# A minibinder for an N-acetyltransferase domain-containing protein

Our target is an N-acetyltransferase domain-containing protein from a marine sediment metagenome.

Target sequence: MRPTKTIYRFLEDKDRDQITKLWNATDIPKFPTSYPEIVAERDGEIIGFLAIHHNQECVLVEPMLCQGRATYWGLWHALEAIFKSIGVTNYSFRLEPHRVAHERLANSRVKKGELRSLGYYKGYMWYERAVA

Starting binder sequence: MDFEEQADKFLDLLEKVATIEDPEERLEEVEELMEEVLEEKEDAEEMLEKSDLDEDTKEEIKIYIDMLEEIIIVLFEFEEEIEKERKKKKKKK

The two are predicted to dock like this:
């Protein structure tokens, strides 16, 4: 059977080598300080992940890395289901540079009141999301 | 059906359309993509209305429709922006 469904789940120790491989395929030279907590798995391979920071004033979702653009959507849905279940009501994230379509999609949601634009900072466009 | 693979195709096309410099060419591509996305959304909505889907599959289709709706909104914005560019260009010429 040709599995086409992506599974969004918590990190497991077995995932670490594939996460390193996925990161090393990017041009970004330094692995992020926060280790991934949610992964996207397809056909036994990790194709995306995200990490969550908690600090005194905010919840920050960074980094988020995906092979496919649509995997971002699935990761956001998984993340929001988790945040709803544990009571997180607000978080921030940024978009990778050079993603014109993604920036336009996020800005459309800003117009609808679903996101708040925090503006451009250190090469990234930043947004804030209130979880209902 | 692989909704994520289809969504990747539409998002790639949206990125391509967003970078076309010639407003006449960009408008043609925007309109063509709009037709494709609207047709796909209609098909997905019909699929969701059928009652023999499990809840996980229904949720996947709803997520897909949400993405298509956002793409449609952005494409409408492109059309408005392009039309303004065309009118300004015609007046200067």
């Amino acid at each position: 059977m040709r599995p086409t469904k992506t599974i969004y789940r918590f990190l497991e120790d077995k995932d670490r080598d594939q996460i390193t491989k996925l990161w090393n395929a990017t041009d970004i030279p330094k692995f992020p300080t926060s280790y991934p907590e949610i992964v996207a798995e397809r056909d036994g391979e990790i194709i995306g992940f995200l990490a969550i920071h908690h600090n005194q004033e905010c919840v920050l979702v960074e980094p988020m890395l995906c092979q496919g653009r649509a995997t971002y959507w699935g990761l956001w849905h998984a993340l929001e289901a988790i945040f709803k279940s544990i009571g997180v009501t607000n978080y921030s994230f940024r978009l990778e540079p050079h993603r014109v379509a993604h920036e336009r999609l996020a800005n459309s949601r800003v117009k609808k009141g679903e996101l708040r634009s925090l503006g451009y900072y250190k090469g990234y466009m930043w947004y804030e999301r209130a979880v209902a | 059906m692989d909704f994520e693979e289809q969504a990747d195709k539409f998002l790639d096309l949206l990125e391509k359309v967003a970078t076309i410099e010639d407003p006449e060419e960009r408008l043609e591509e925007v309109e063509e993509l709009m037709e494709e996305v609207l047709e796909e959304k209609e098909d997905a909505e019909e699929m969701l209305e059928k009652s023999d889907l499990d809840e996980d599959t229904k949720e996947e289709i709803k997520i897909y429709i949400d993405m298509l709706e956002e793409i449609i909104i952005v494409l409408f914005e492109f059309e408005e922006e392009i039309e303004k560019e065309r009118k300004k260009k015609k007046k200067k010429k």

Every structure and every effect on binding here comes from computation, and none has been measured.

## The binder's first helix and a loop

The first trial sets glutamate 4 to aspartate against the starting sequence: a large predicted advantage to the variant. The starting binder has no dependable placement on the target. Now Asp4, early in the first helix, forms a salt bridge with target Arg42 and hydrogen bonds to the Thr71 side chain and the backbone of Arg69, Ala70 and Thr71. Those three residues begin a target helix, where exposed backbone amides welcome a carboxylate, and the shorter side chain may hold one there more firmly. This variant becomes the parent sequence.

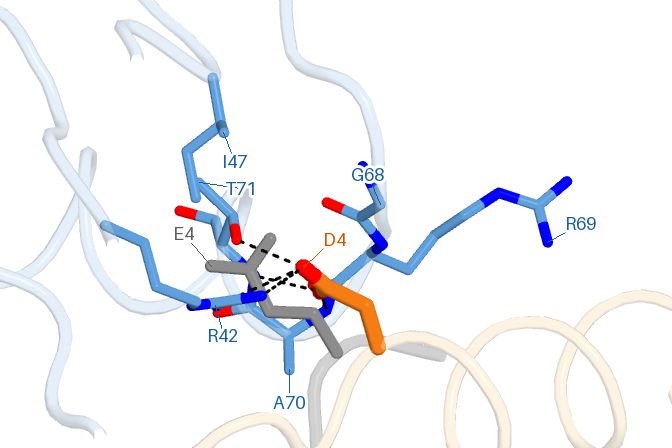
Glutamate 4 to aspartate near target Arg42 and Gly68 to Thr71, with the old binder laid onto the new pose, the old side chain gray, the new one orange and target residues blue. Here and below, any dashes link polar atoms that lie close in one sampled model; the discussion ignores those that don't recur across predictions.

Next we evaluate aspartate 54 to glycine. This binder is predicted to bind far more weakly than the parent sequence. Asp54, in a loop, pairs with target Lys5, and with glycine the whole binder lacks a reliable placement. Lost charge and a floppier loop could both contribute. We keep Asp54.

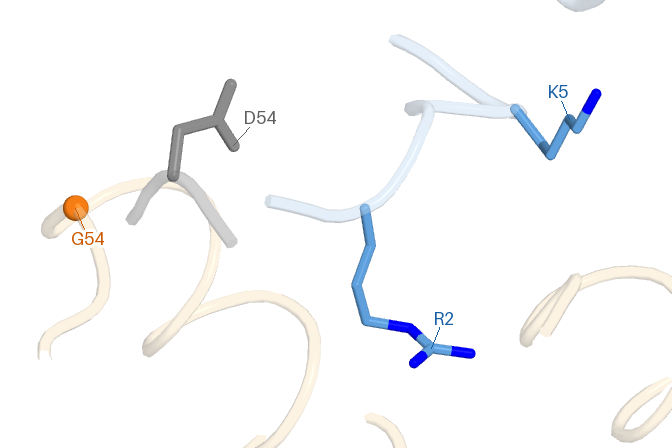
Aspartate 54 to glycine, with target Arg2 and Lys5.

A look at leucine 11 to phenylalanine: it seems to help predicted binding. From the first helix, leucine rests only against target Arg69, while the ring also reaches Ala101, His102 and Leu105. It plausibly fills a space between target helices that leucine leaves open. Binder Asp4 meanwhile loses its bridge to Arg42 and picks up Gln67. Phe11 joins the parent sequence.

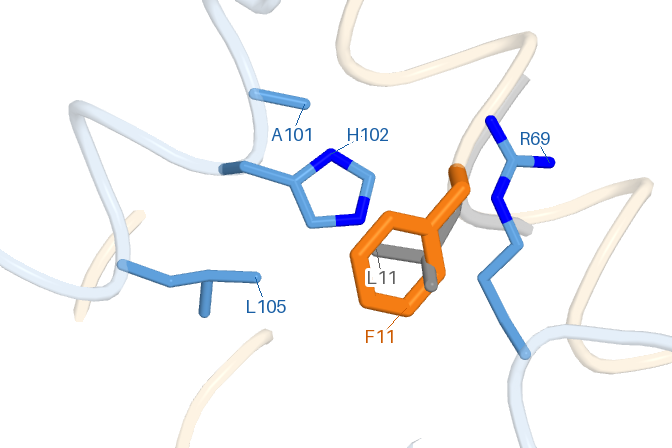
Leucine 11 to phenylalanine, with target Arg69, Ala101, His102 and Leu105.

## Along the binder's third helix

Now take threonine 57 to glutamate, isoleucine 73 to aspartate and phenylalanine 78 to leucine together. The modelled interaction with the target benefits. Thr57 only grazes target Lys5, whereas Glu57 bridges to Arg2 and lies against Pro3 and Lys5. Asp73 turns a marginal contact into a salt bridge with target Lys112, and Leu78 leans on Arg104 as phenylalanine does. Acids facing basic residues make chemical sense, but we cannot credit any one replacement. All three enter the parent sequence.

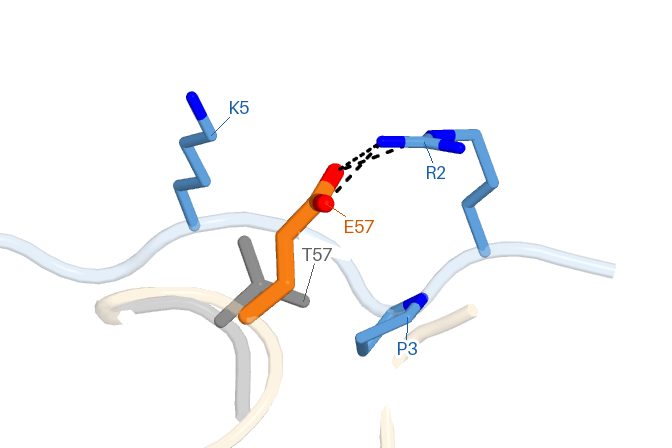
Threonine 57 to glutamate, with target Arg2, Pro3 and Lys5.

With methionine 47 to tyrosine, methionine 67 to glutamine and leucine 78 to glutamate in place, the binder is predicted to fall far short of the parent sequence. Met47, on the second helix, only brushes target Met1 and Pro3, but Met67 sits against Trp73 and Leu78 against Arg104. The variant has no trustworthy placement. Making two greasy contacts polar may be responsible, though the tyrosine could matter too. None is kept.

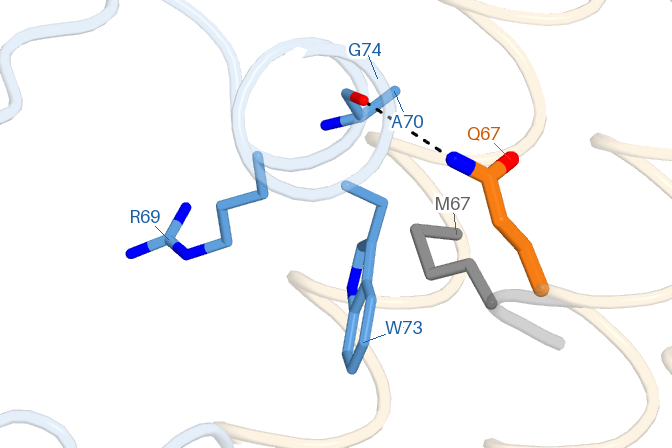
Methionine 67 to glutamine, with target Arg69, Ala70, Trp73 and Gly74.

Methionine 67 to alanine, on its own, versus the parent sequence: the predicted advantage goes to the parent. Alanine still touches target Trp73, but a methyl group presumably covers less of that broad ring. Elsewhere, binder Asp2 and Asp4 lose their hydrogen bonds to Gln67, and Asp8 its bridge to Arg69. Met67 stays.

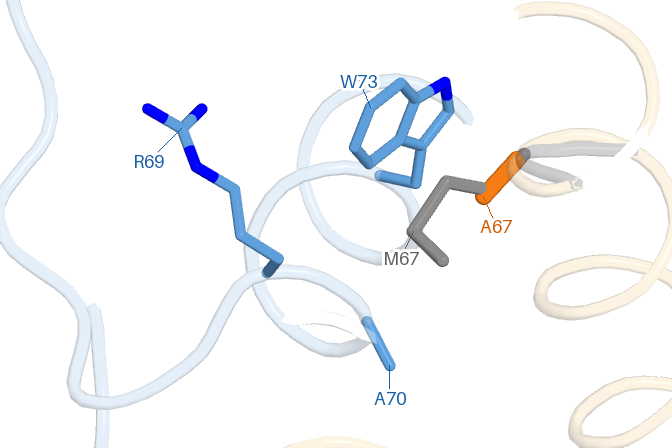
Methionine 67 to alanine, with target Arg69, Ala70 and Trp73.

We evaluate isoleucine 71 to tryptophan, and this binder is expected to bind more weakly than the parent sequence. Tryptophan makes real contact with target Leu105, which isoleucine hardly reaches. But binder Phe11 comes away from Trp73, and Asp8 loses its bridge to Arg69. The bulky ring may gain its contact by nudging the first helix aside. Ile71 remains.

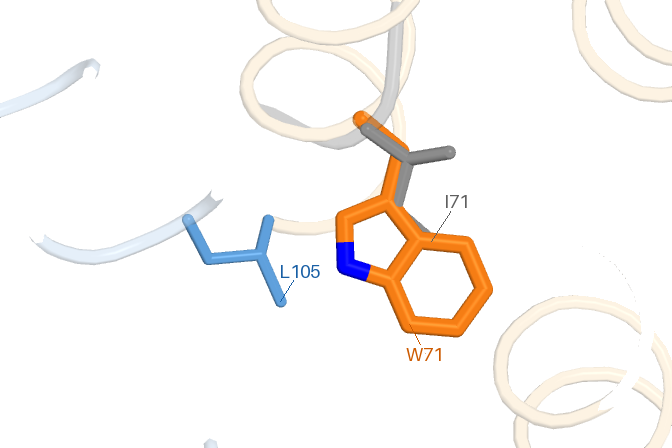
Isoleucine 71 to tryptophan, with target Leu105.

On to lysine 90 to glutamate: it seems neutral for predicted binding. Neither side chain, at the far end of the third helix, keeps any contact with the target, which probably explains why reversing the charge matters so little. The parent sequence stands.

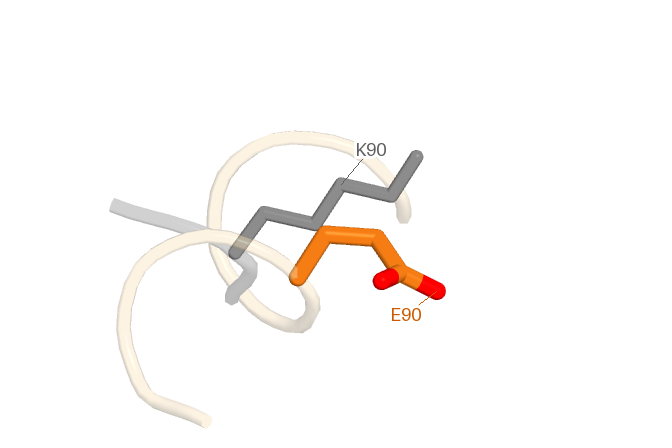
Lysine 90 to glutamate, with no target residue close enough to be drawn.

For glutamate 60 to leucine, the modelled interaction is essentially unaffected. Glu60 touches target Pro3, hydrogen bonds to Thr6 and bridges to Arg42. Leucine gives all that up and settles against Lys5. The contacts don't explain the tie, but it suggests that this salt bridge is dispensable. We stay with Glu60.

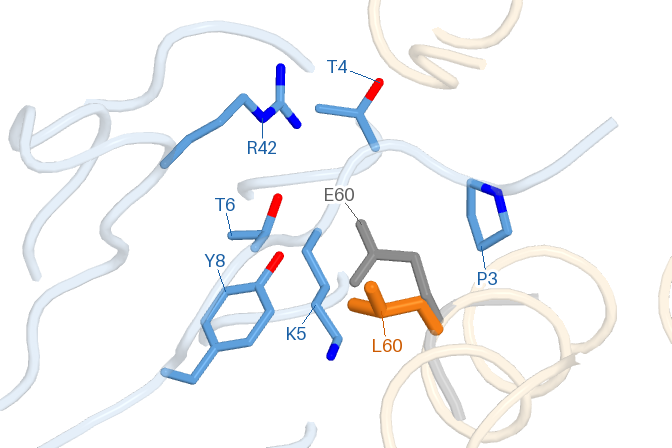
Glutamate 60 to leucine, with target Pro3 to Thr6, Tyr8 and Arg42.

## Around target Arg69 and Pro3

With phenylalanine 11 to tryptophan in place, the binder is predicted to roughly match the parent sequence. In the current parent, Phe11 nestles among target Arg69, Trp73, His102 and Leu105. Tryptophan keeps those neighbors and adds Tyr72, while binder Asp8 loses its bridge to Arg69. The site apparently accepts either ring, with gains and losses perhaps cancelling. Phe11 stays.

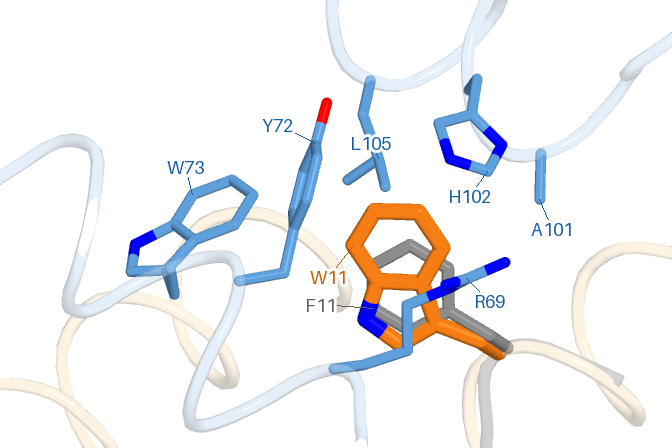
Phenylalanine 11 to tryptophan, with target Arg69, Tyr72, Trp73, Ala101, His102 and Leu105.

Aspartate 8 to glutamine against the parent sequence: the prediction favors the parent. From the first helix, Asp8 holds target Arg69 by both a salt bridge and a backbone hydrogen bond, while glutamine scarcely touches it. Binder Asp2 and Asp4 also lose their hydrogen bonds to Gln67. Since the previous trial tolerates losing the bridge, the cost probably reflects this wider loosening. We keep Asp8.

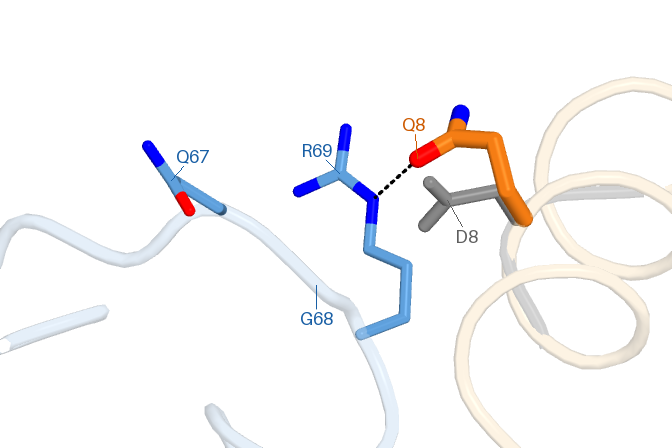
Aspartate 8 to glutamine, with target Gln67, Gly68 and Arg69.

Next we evaluate isoleucine 61 to methionine. This binder is predicted to bind about as strongly as the parent sequence. Both side chains reach from the third helix to target Pro3, and binder Met47 gains a contact with target Met1. Either nonpolar shape seems adequate beside the proline. The parent sequence is unchanged.

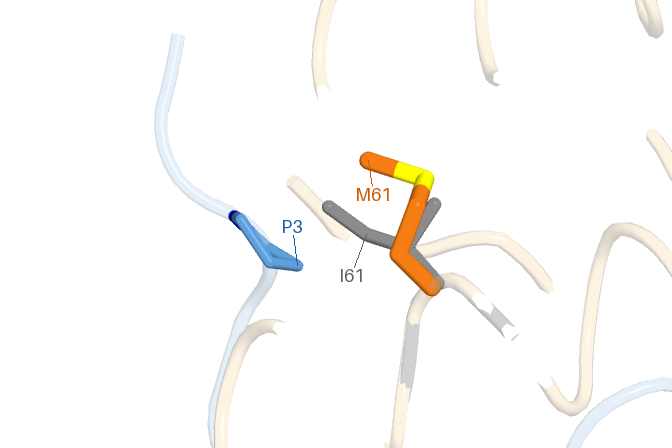
Isoleucine 61 to methionine, with target Pro3.

## Across the binder's first and third helices

A look at methionine 1 to serine, aspartate 4 to serine and glutamate 57 to tyrosine together: they seem to hurt predicted binding. Binder Met1 lies against the target's own Met1 and hydrogen bonds through its backbone to Arg2 and Thr4, while Ser1 merely skims Pro3. Ser4 trades the whole aspartate network for a faint touch on Ala70. Tyr57 loses the bridge to Arg2 and finds no lasting partner. With three sites weakened at once, we cannot divide the cost. None carries forward.

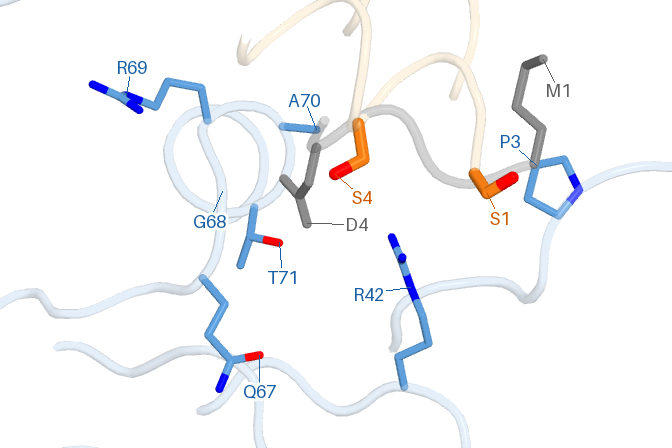
Aspartate 4 to serine and methionine 1 to serine, with target Pro3, Arg42 and Gln67 to Thr71.

Now combine aspartate 4 to glutamate, phenylalanine 11 to leucine and leucine 78 to glutamate. The modelled interaction suffers greatly. Glu4 keeps most of the aspartate's contacts, though not Gln67. Leu11 loses target Trp73, His102 and Leu105, and Glu78 swaps nonpolar contact for a salt bridge with Arg104. The first two replacements undo earlier predicted gains, which may account for much of the drop, so the effect of Glu78 itself remains unknown. The parent sequence stands.

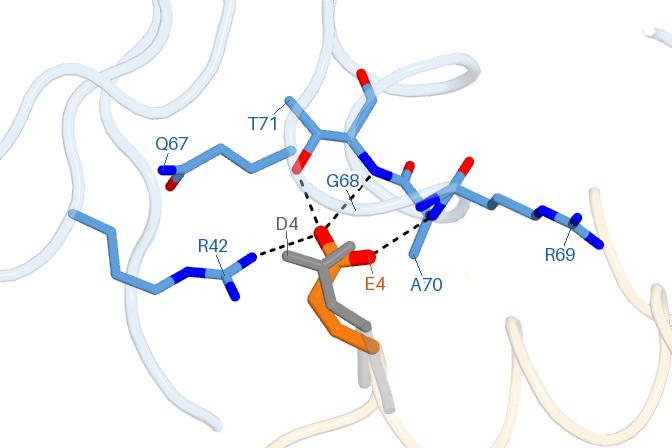
Aspartate 4 to glutamate, with target Arg42 and Gln67 to Thr71.

With aspartate 66 to leucine, glutamate 77 to serine and glutamate 81 to glutamine in place, the binder is predicted to underperform the parent sequence. Asp66 hydrogen bonds to target Trp73 and His77, which leucine hardly touches. Ser77 loses the hydrogen bond to Ser108 and just grazes Lys111. Gln81 reduces a salt bridge with Arg104 to a hydrogen bond. Removing three acids from the third helix likely weakens its hold on a basic surface, though none is tested alone. We keep all three acids.

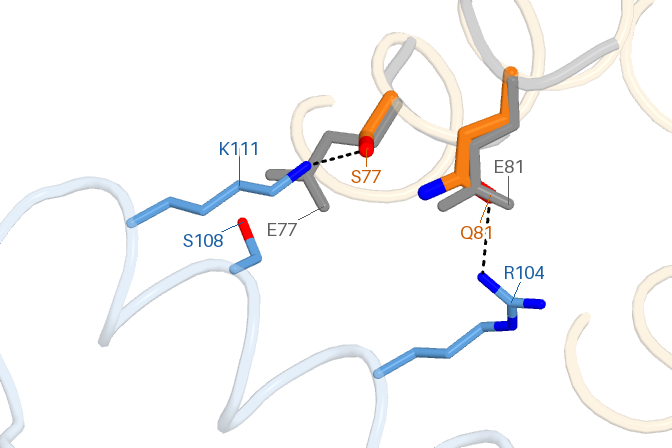
Glutamate 77 to serine and glutamate 81 to glutamine, with target Arg104, Ser108 and Lys111.

Leucine 14 to phenylalanine versus the parent sequence: a predicted advantage to the parent. Leu14, on the first helix, rests on target Ala101, and the ring adds Arg104. However, binder Phe11 loses Trp73, Thr19 loses Val100, and the two Met1 side chains separate. As at position 71, extra bulk may disturb the neighbors. Leu14 stays.

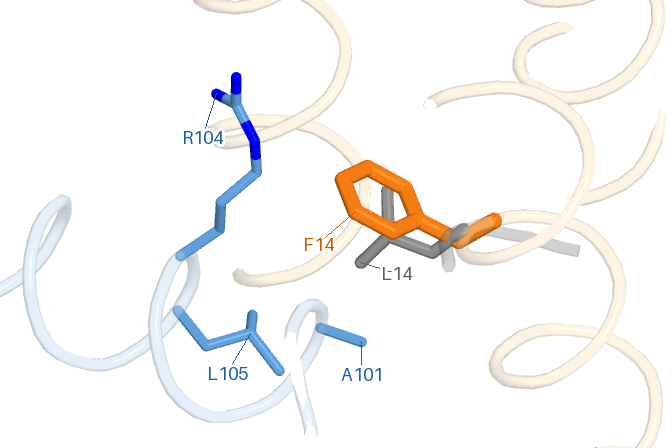
Leucine 14 to phenylalanine, with target Ala101, Arg104 and Leu105.

## What this target wants

The best design overall comes from the fourth trial and carries Asp4, Phe11, Glu57, Asp73 and Leu78. Its interface is modelled with confidence, and it is predicted to bind far better than the starting sequence.

Final binder sequence: MDFDEQADKFFDLLEKVATIEDPEERLEEVEELMEEVLEEKEDAEEMLEKSDLDEDEKEEIKIYIDMLEEIIDVLFELEEEIEKERKKKKKKK

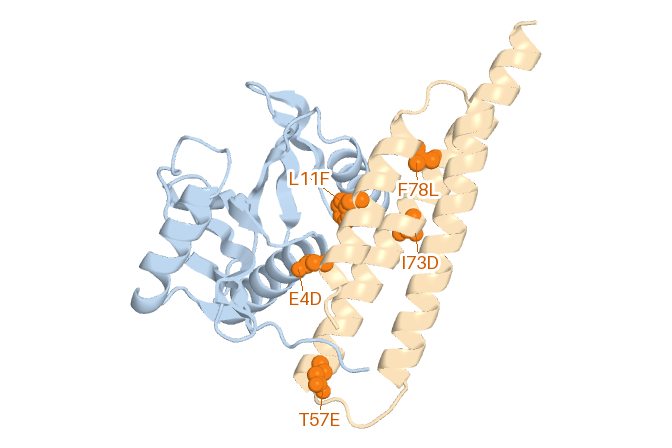
The whole final complex, with the target pale blue, the binder pale orange and side chains that differ from the start as orange spheres.

The predictions favor a small nonpolar center ringed by acids. On the binder's first helix, they favor aspartate at 4 to meet the start of a target helix, aspartate at 8 beside Arg69, and an aromatic ring at 11, either phenylalanine or tryptophan, against Trp73, His102 and Leu105. On the third helix, methionine at 67 does better than alanine against Trp73.

Around that center, they favor Asp54 opposite target Lys5. With evidence only from grouped replacements, they also favor keeping Met1, Leu78 and the acids at 57, 66, 73, 77 and 81. Positions 60, 61 and 90 each tolerate the one alternative tried.

The predictions argue against glycine at 54, against stripping acids from the contact face in groups, and against large rings at 14 and 71, where a new contact comes with losses nearby.